# Designing a minibinder against UPF0102 protein E4H15_07600

Our target is the bacterial UPF0102 protein E4H15_07600.

Here is its sequence: MADARSTGGPSRSANREKGTKGEDLAVACLKKEGYRIIERNYRCRYGEVDIIAMDKKDAVFVEVKGRKSDTFGSPEQAIGPAKQKKISKVALHYLQEEGLGDHNARFDVVAIRFIPQGTRIQLIRNAFDLSV

And here is the 69-residue minibinder we start from: ESWLDIIMNILLIMSRAMKKGKSTEEAAEEVEKEAKKQGWDPKLAEKLISILRKQKGSVKKTLDDFLDQ

Backbone model:
């Protein structure tokens, strides 16, 4: 007796599953800090952003960065200029679509380090400015 | 931060004017007046106004065009 059919579609990659776990940790961190989570994995034609949240009256666009090593001198919080530009365009698009143009907005990063001693989570508020 | 707020405020003024049936010239005047009052970058306001005229008053297309550059 054989299985009728195997699905030939791509399975989730290891990177995607690590991103999902890191995202869950980031959401927990943000909630602990008083943020209200609005969207996860928001996509539009200009790109995507990992988390959209409200911190009081601020619309916050959050990127989650995960690293497995504690490399000396590594700019683990850095979002490259091209990524900053994409996130900025996504933010403007989102605010226009949702009618939130009268809200203040900012960009945060949640840096997550997976080291043998455990997981370290750092919230970096105002990680970069609008870049369009 | 302040740039994001400025852009969204300009688009809001444009949207309100267009919803009231005003011309693109009237919307541009409202943007210019508010930009001077608030001290916003006049080059940014001029760029968005120029695109609004090109897009024949469509605020959504104005933002899309601005972002596509």
């Amino acid at each position: 007796m054989a299985d009728a059919r195997s699905t030939g579609g791509p399975s989730r990659s290891a990177n995607r599953e690590k991103g999902t776990k890191g995202e869950d940790l980031a959401v927990a961190c943000l909630k602990k800090e008083g943020y209200r989570i609005i969207e996860r994995n928001y996509r539009c034609r200009y790109g995507e952003v990992d988390i959209i949240a409200m911190d009081k009256k601020d619309a916050v666009f959050v990127e989650v960065k995960g690293r497995k090593s504690d490399t000396f001198g590594s700019p683990e919080q850095a979002i490259g200029p091209a990524k900053q530009k994409k996130i900025s365009k996504v933010a403007l698009h989102y605010l226009q679509e949702e009618g939130l143009g009268d809200h203040n907005a900012r960009f945060d990063v949640v840096a997550i380090r997976f080291i043998p001693q455990g997981t370290r989570i750092q919230l970096i508020r105002n990680a970069f400015d609008l870049s369009v | 931060e302040s740039w994001l707020d400025i852009i969204m405020n300009i688009l809001l003024i444009m949207s309100r004017a267009m919803k009231k049936g005003k011309s693109t010239e009237e919307a541009a005047e409202e943007v210019e007046k508010e930009a001077k009052k608030q001290g916003w970058d006049p080059k940014l306001a001029e760029k968005l106004i120029s695109i609004l005229r090109k897009q024949k008053g469509s605020v959504k297309k104005t933002l899309d065009d601005f972002l596509d550059q």

Every structure and binding effect we discuss is inferred by computation, not observed in an experiment.

## 1. L67Y

We begin in the binder's fourth helix with L67Y, which underperforms the starting design in silico. Tyrosine replaces a branched aliphatic side chain with a larger aromatic one. Neither version can be placed reliably on the target, so we have no contacts to explain the difference. Leu67 stays.

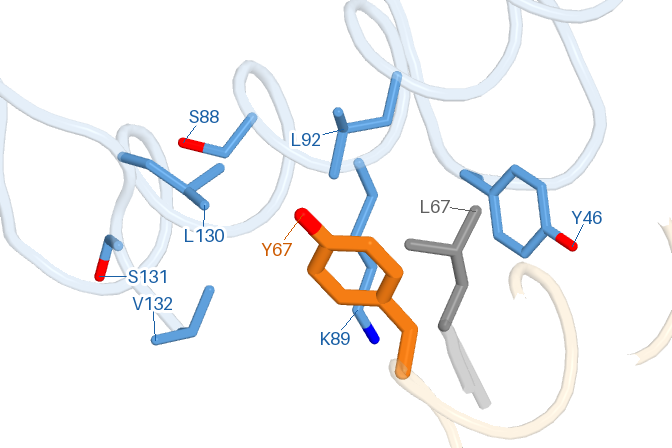
L67Y near target Tyr46, Lys89, Leu92 and Val132, with the old side chain in gray, the new one in orange and target residues in blue. Dashes in these pictures mark polar contacts in a single prediction; the text goes by what most predictions agree on, which may be fewer bonds.

## 2. D64Q

On the same helix, D64Q leaves predicted binding about where it was. Glutamine removes a negative charge and adds a little length, but how the binder sits remains uncertain with either residue. We keep Asp64.

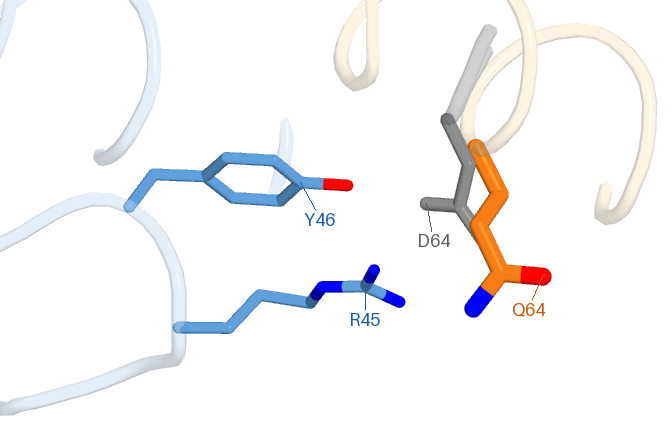
D64Q beside target Arg45 and Tyr46.

## 3. W3K

Now to the first helix, where W3K is predicted to stabilize the complex greatly. The binder takes up a well-defined position, with Lys3 resting against target Leu130.

Why might lysine suit this spot? Its hydrocarbon stem can cover a leucine while its charged tip stays in water, whereas the rigid tryptophan may have obstructed docking. That is an inference, since we have no dependable earlier arrangement to compare. This becomes the best design so far.

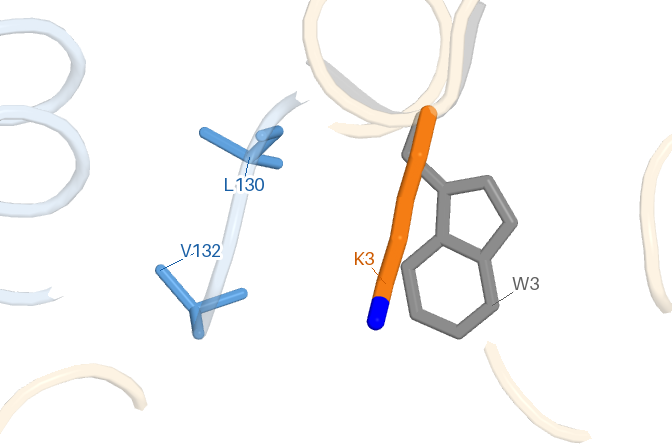
W3K with target Leu130 and Val132.

## 4. D68E

With Lys3 in place, D68E makes little difference in silico. Asp68, on the binder's fourth helix, forms a salt bridge with target Arg45 and a hydrogen bond with target Tyr46. The longer glutamate keeps only the salt bridge, and the backbone of binder Asp64 also loses its bond to that tyrosine. Those hydrogen bonds appear dispensable, but nothing is gained, so Asp68 remains.

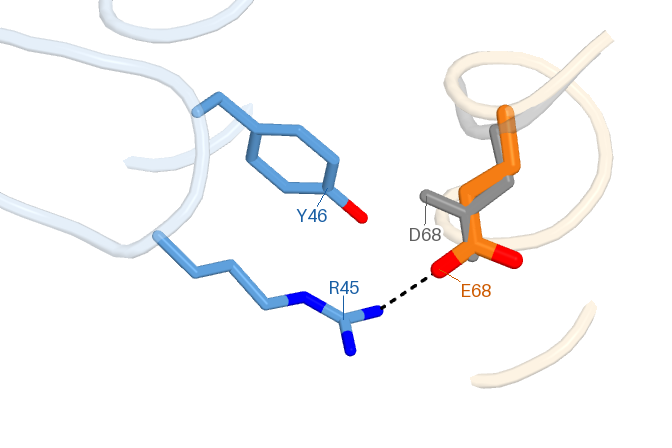
D68E next to target Arg45 and Tyr46.

## 5. L4H

Back on the first helix, L4H gives a far poorer predicted binder. Leu4 nestles among target Leu95, Ala105, Phe107 and Leu130, a hydrophobic patch drawn from helix, strand and loop. With histidine, the binder no longer has a clear placement. Burying a polar ring among these nonpolar groups is probably costly, and we hold on to leucine.

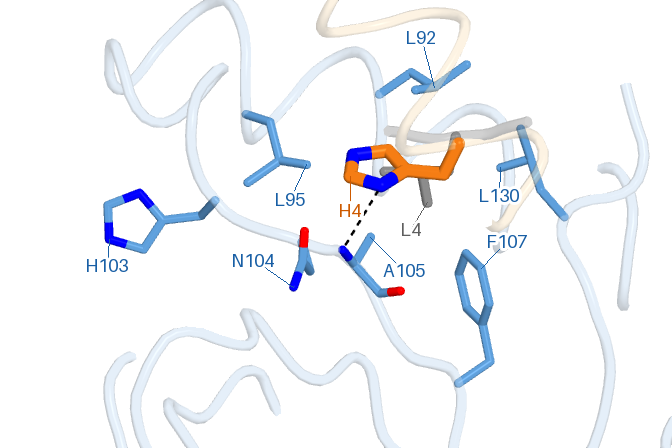
L4H among target Leu92, Leu95, Ala105, Phe107 and Leu130.

## 6. D64E

The design with D64E performs about as well in silico as the best design so far. Binder Asp64 pairs with target Arg45 and hydrogen-bonds to target Tyr46 through both backbone and side chain. Glutamate merely brushes those two residues. Notice how much polar bonding disappears without a penalty, perhaps because water competes well for these groups. We stay with aspartate.

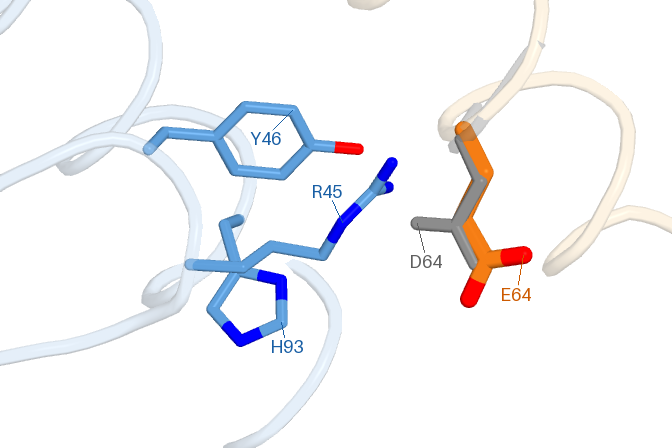
D64E facing target Arg45, Tyr46 and His93.

## 7. L67F

L67F is predicted to destabilize the complex severely. Binder Leu67 lies against target Tyr46, Lys89 and Leu92, and its backbone hydrogen-bonds to that lysine. With phenylalanine, the docking becomes uncertain altogether. Both side chains are hydrophobic, so the likely trouble is shape: a broad, flat ring may not fit where leucine does. The change is dropped.

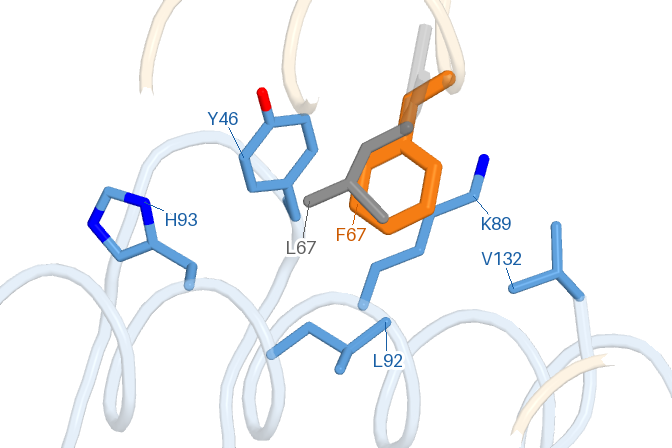
L67F surrounded by target Tyr46, Lys89, Leu92, His93 and Val132.

## 8. N9D

Next comes N9D on the first helix, with no appreciable effect on predicted binding. Binder Asn9 only grazes Gly101 in a target loop, and aspartate does the same. Both may be too short to engage that loop. The backbone bond from binder Asp64 to target Tyr46 disappears again without evident cost. We do not carry the change forward.

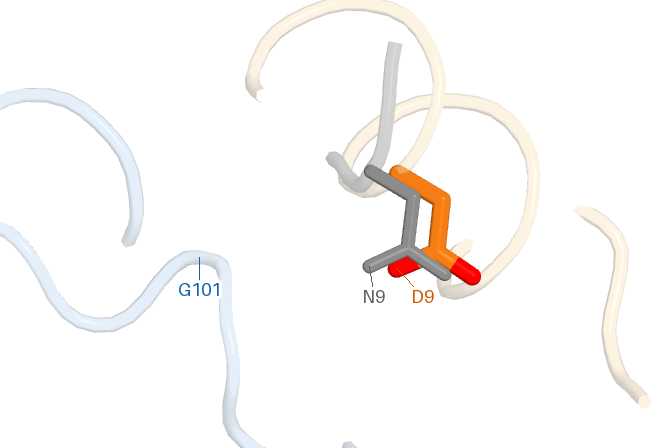
N9D near target Gly101.

## 9. L11I

L11I, also on the first helix, yields a poorer predicted binder. Either isomer just skims target Gln96, so the direct contact explains little. Elsewhere, binder Leu4 gains contact with target Leu92 while binder Leu63 loses it, and binder Asp64 gives up a hydrogen bond to target Tyr46. Isoleucine branches closer to the backbone and may shift how the helices sit together. Leu11 is retained.

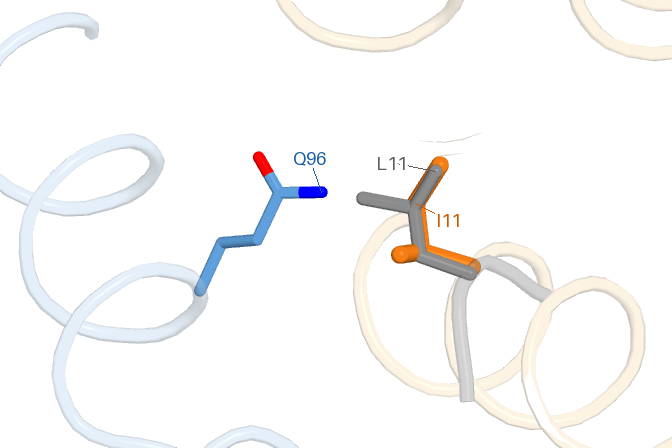
L11I alongside target Gln96.

## 10. F66L

Returning to the fourth helix, we see F66L underperform by a wide margin in silico. Binder Phe66 leans on target Val132, while leucine makes no lasting contact with the target. Binder Asp64 also loses its hydrogen bonds to target Tyr46, and a new contact between binder Leu67 and target His93 does not compensate. The ring probably supplies reach that leucine lacks, so we keep it.

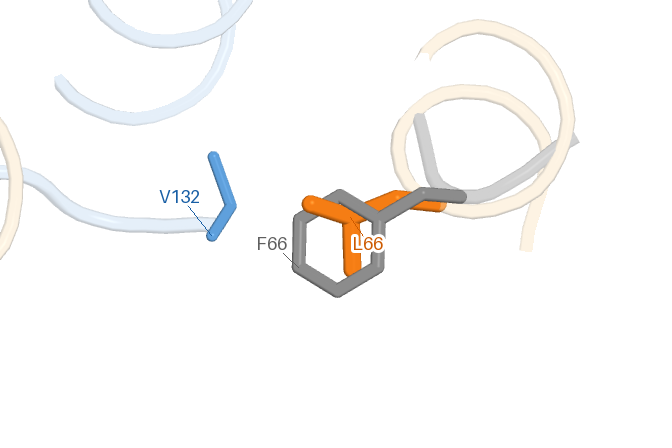
F66L opposite target Val132.

## 11. F66V

At the same position, F66V is predicted to destabilize the complex sharply. Where phenylalanine reaches target Val132, valine leaves the whole binder without a reliable placement. Both smaller aliphatic replacements fare badly, suggesting that the ring's bulk matters, whether for touching the target or for supporting the binder's own fold. Phe66 stays.

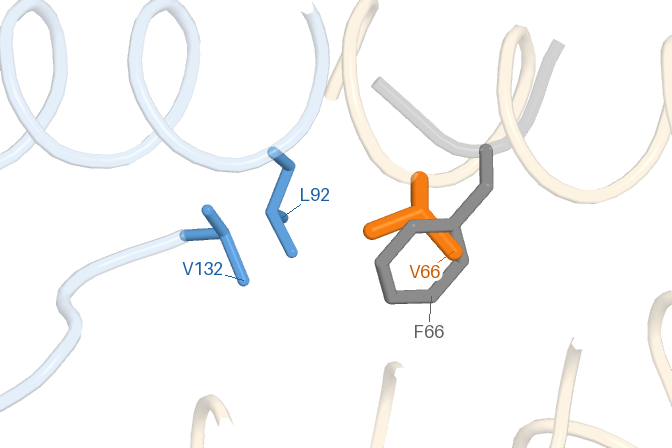
F66V with target Leu92 and Val132.

## 12. N9R

N9R strongly outperforms the best design so far in silico. In place of asparagine's glancing contact with target Gly101, arginine makes a hydrogen bond to target Asn104. Binder Asp64 meanwhile loses one to target Tyr46.

Recall that the short aspartate made no difference here. Arginine's length plausibly brings its hydrogen-bond donors within reach of the loop, though that bond alone may not explain so large a gain. We carry Arg9 forward with Lys3.

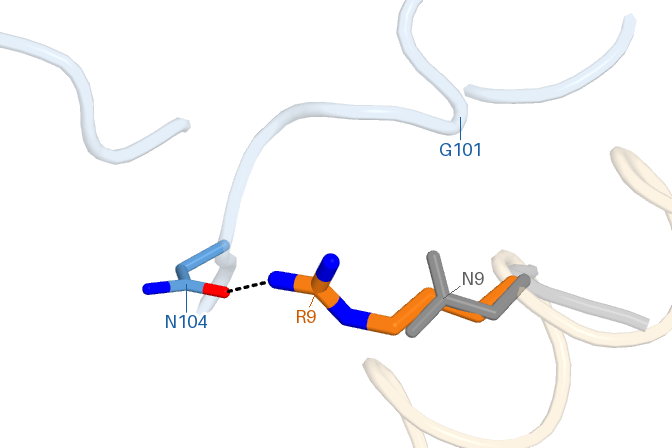
N9R beside target Gly101 and Asn104.

## 13. L4I

With L4I we get a better predicted binder. Isoleucine preserves leucine's contacts with target Leu95, Ala105, Phe107 and Leu130, and adds target Leu92. Set that beside the histidine result: this patch seems to want a nonpolar side chain, and isoleucine's branching may fill it more snugly. Ile4 joins Lys3 and Arg9 in the best design so far.

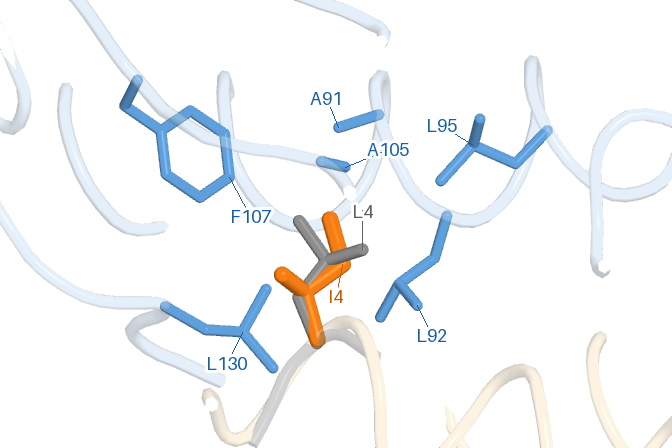
L4I among target Ala91, Leu92, Leu95, Ala105, Phe107 and Leu130.

## 14. L67F

In this updated background, L67F again underperforms heavily in silico. This time we can inspect the contacts. The ring retains leucine's partners, target Tyr46, Lys89 and Leu92, and even adds target Val132, but the backbone hydrogen bond to Lys89 is gone. Target Tyr46 also switches its hydrogen bond from binder Asp68 to binder Asp64.

The ring may be pushing the end of the helix out of place, so that it touches more but fits less well. We keep Leu67.

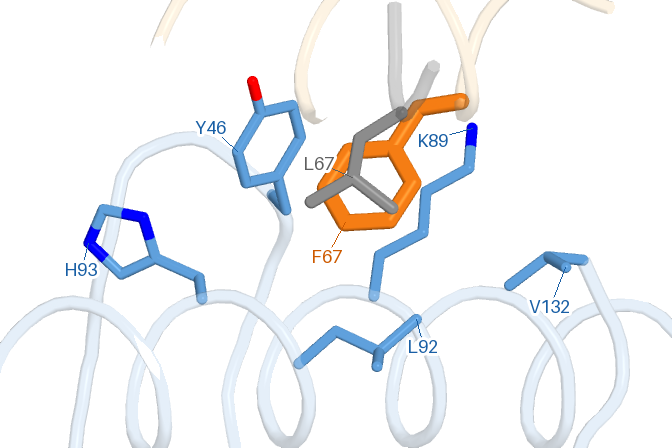
L67F against target Tyr46, Lys89, Leu92, His93 and Val132.

## 15. K60T

Predicted binding holds roughly steady with K60T. Lys60, on the binder's fourth helix, forms a salt bridge with target Glu97, whereas the short, neutral threonine has no consistent partner. The charge pair seems to contribute little, as is common for salt bridges open to water. The best design so far keeps its lysine.

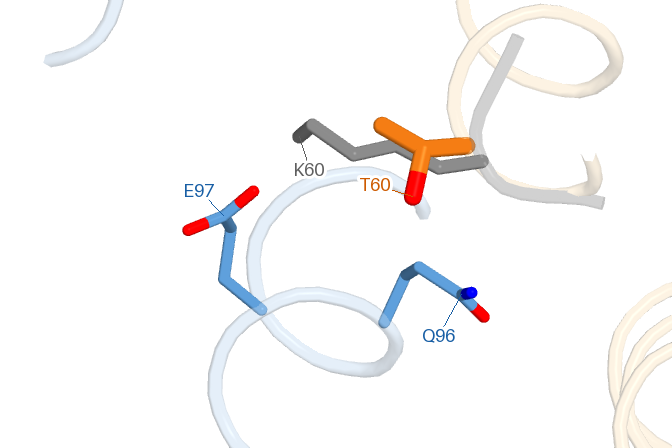
K60T near target Gln96 and Glu97.

## 16. D68V

D68V is essentially neutral in silico. Binder Asp68 here hydrogen-bonds to target Tyr46; valine cannot, and only brushes target Lys89. Binder Asp64 picks up a bond to the tyrosine, which may offset the loss. Together with the glutamate result, this suggests a tolerant position. We leave it as aspartate.

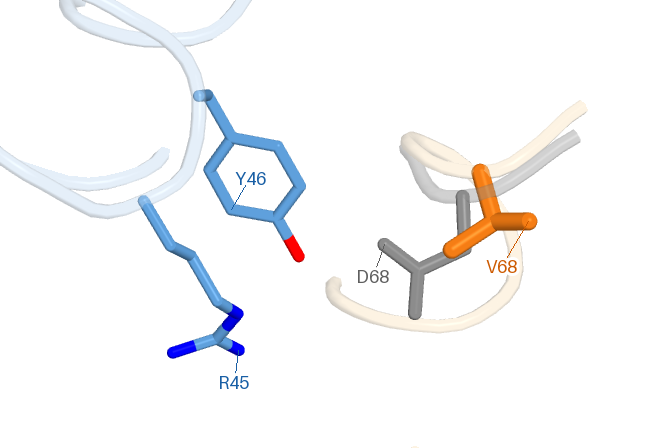
D68V with target Arg45 and Tyr46.

## 17. D64W

The change D64W is predicted to destabilize the complex. Aspartate's salt bridge to target Arg45 gives way to faint contacts with target Arg45, Tyr46 and His93. Glutamate lost that bridge without harm, so the likelier problem is tryptophan itself, a bulky ring that finds no close packing in a fairly polar neighborhood. Asp64 remains.

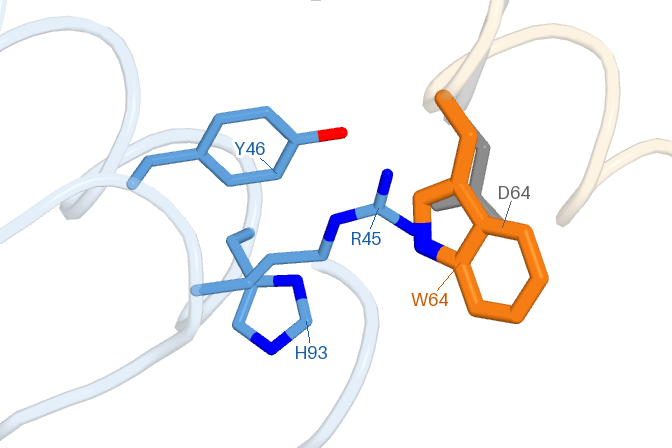
D64W beside target Arg45, Tyr46 and His93.

## 18. E1M

At the binder's amino terminus, E1M gives a comparable predicted binder. Neither glutamate nor methionine makes a persistent contact with the target from this loop position, which probably explains why trading charge for hydrophobicity matters so little. We keep Glu1.

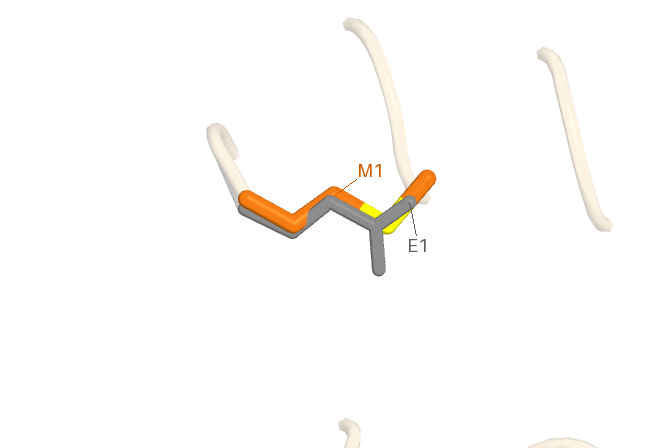
E1M, with no target residue close enough to be drawn.

## 19. K60A

K60A roughly matches the best design so far in silico. The salt bridge to target Glu97 disappears, and alanine's methyl group finds nothing to replace it. As with threonine, we infer that the interface depends little on this side chain. Lys60 is retained.

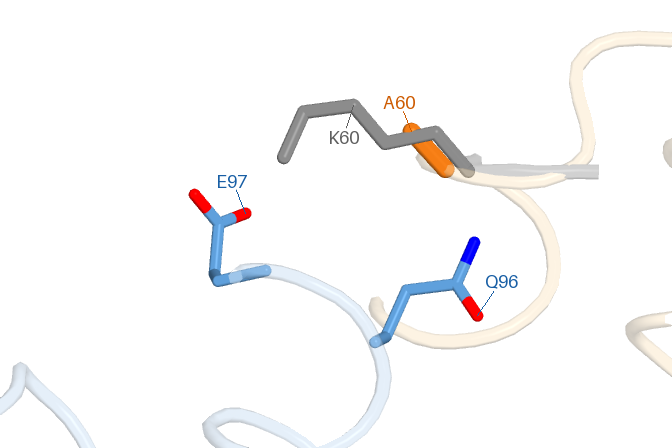
K60A opposite target Gln96 and Glu97.

## What this target wants from a binder

The best design overall is design 13, which combines W3K, L4I and N9R. It is a far better predicted binder than the start and has a well-defined modelled interface.

Here is its sequence: ESKIDIIMRILLIMSRAMKKGKSTEEAAEEVEKEAKKQGWDPKLAEKLISILRKQKGSVKKTLDDFLDQ

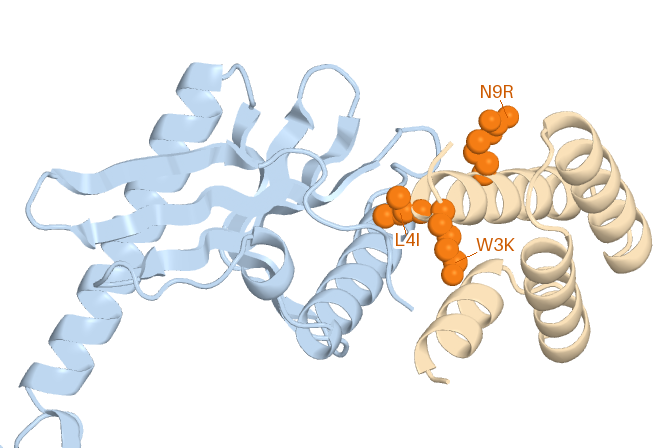
The whole final complex, with the target in pale blue, the binder in pale orange and the side chains changed by W3K, L4I and N9R as orange spheres.

So what do the predictions favor? They favor two helices fitted closely to the hydrophobic surface around target Leu92 and Leu95. On the binder's first helix, position 4 wants a branched nonpolar side chain, with isoleucine ahead of leucine. Position 3 does far better with flexible lysine than with tryptophan. Position 9 favors arginine over short polar residues, although its bond to target Asn104 is not a firm feature of the final model. Binder Ile7 and Met8 also cover target Leu92, binder Asp5 bonds to the backbone of target Ala105, and binder Leu12 meets target Asp102, but these positions remain untested.

On the fourth helix, the predictions favor a large aromatic at 66, reaching target Val132, and leucine at 67, against target Tyr46, Lys89 and Leu92. Binder Leu63, also untested, adds packing nearby. The polar contacts from binder positions 60, 64 and 68 each appear expendable.

The predictions argue against a polar ring at binder position 4, isoleucine at 11, tryptophan at 64, a smaller aliphatic residue at 66 and an aromatic ring at 67. For this target, they favor preserving the size and shape of the packing side chains ahead of preserving any one salt bridge.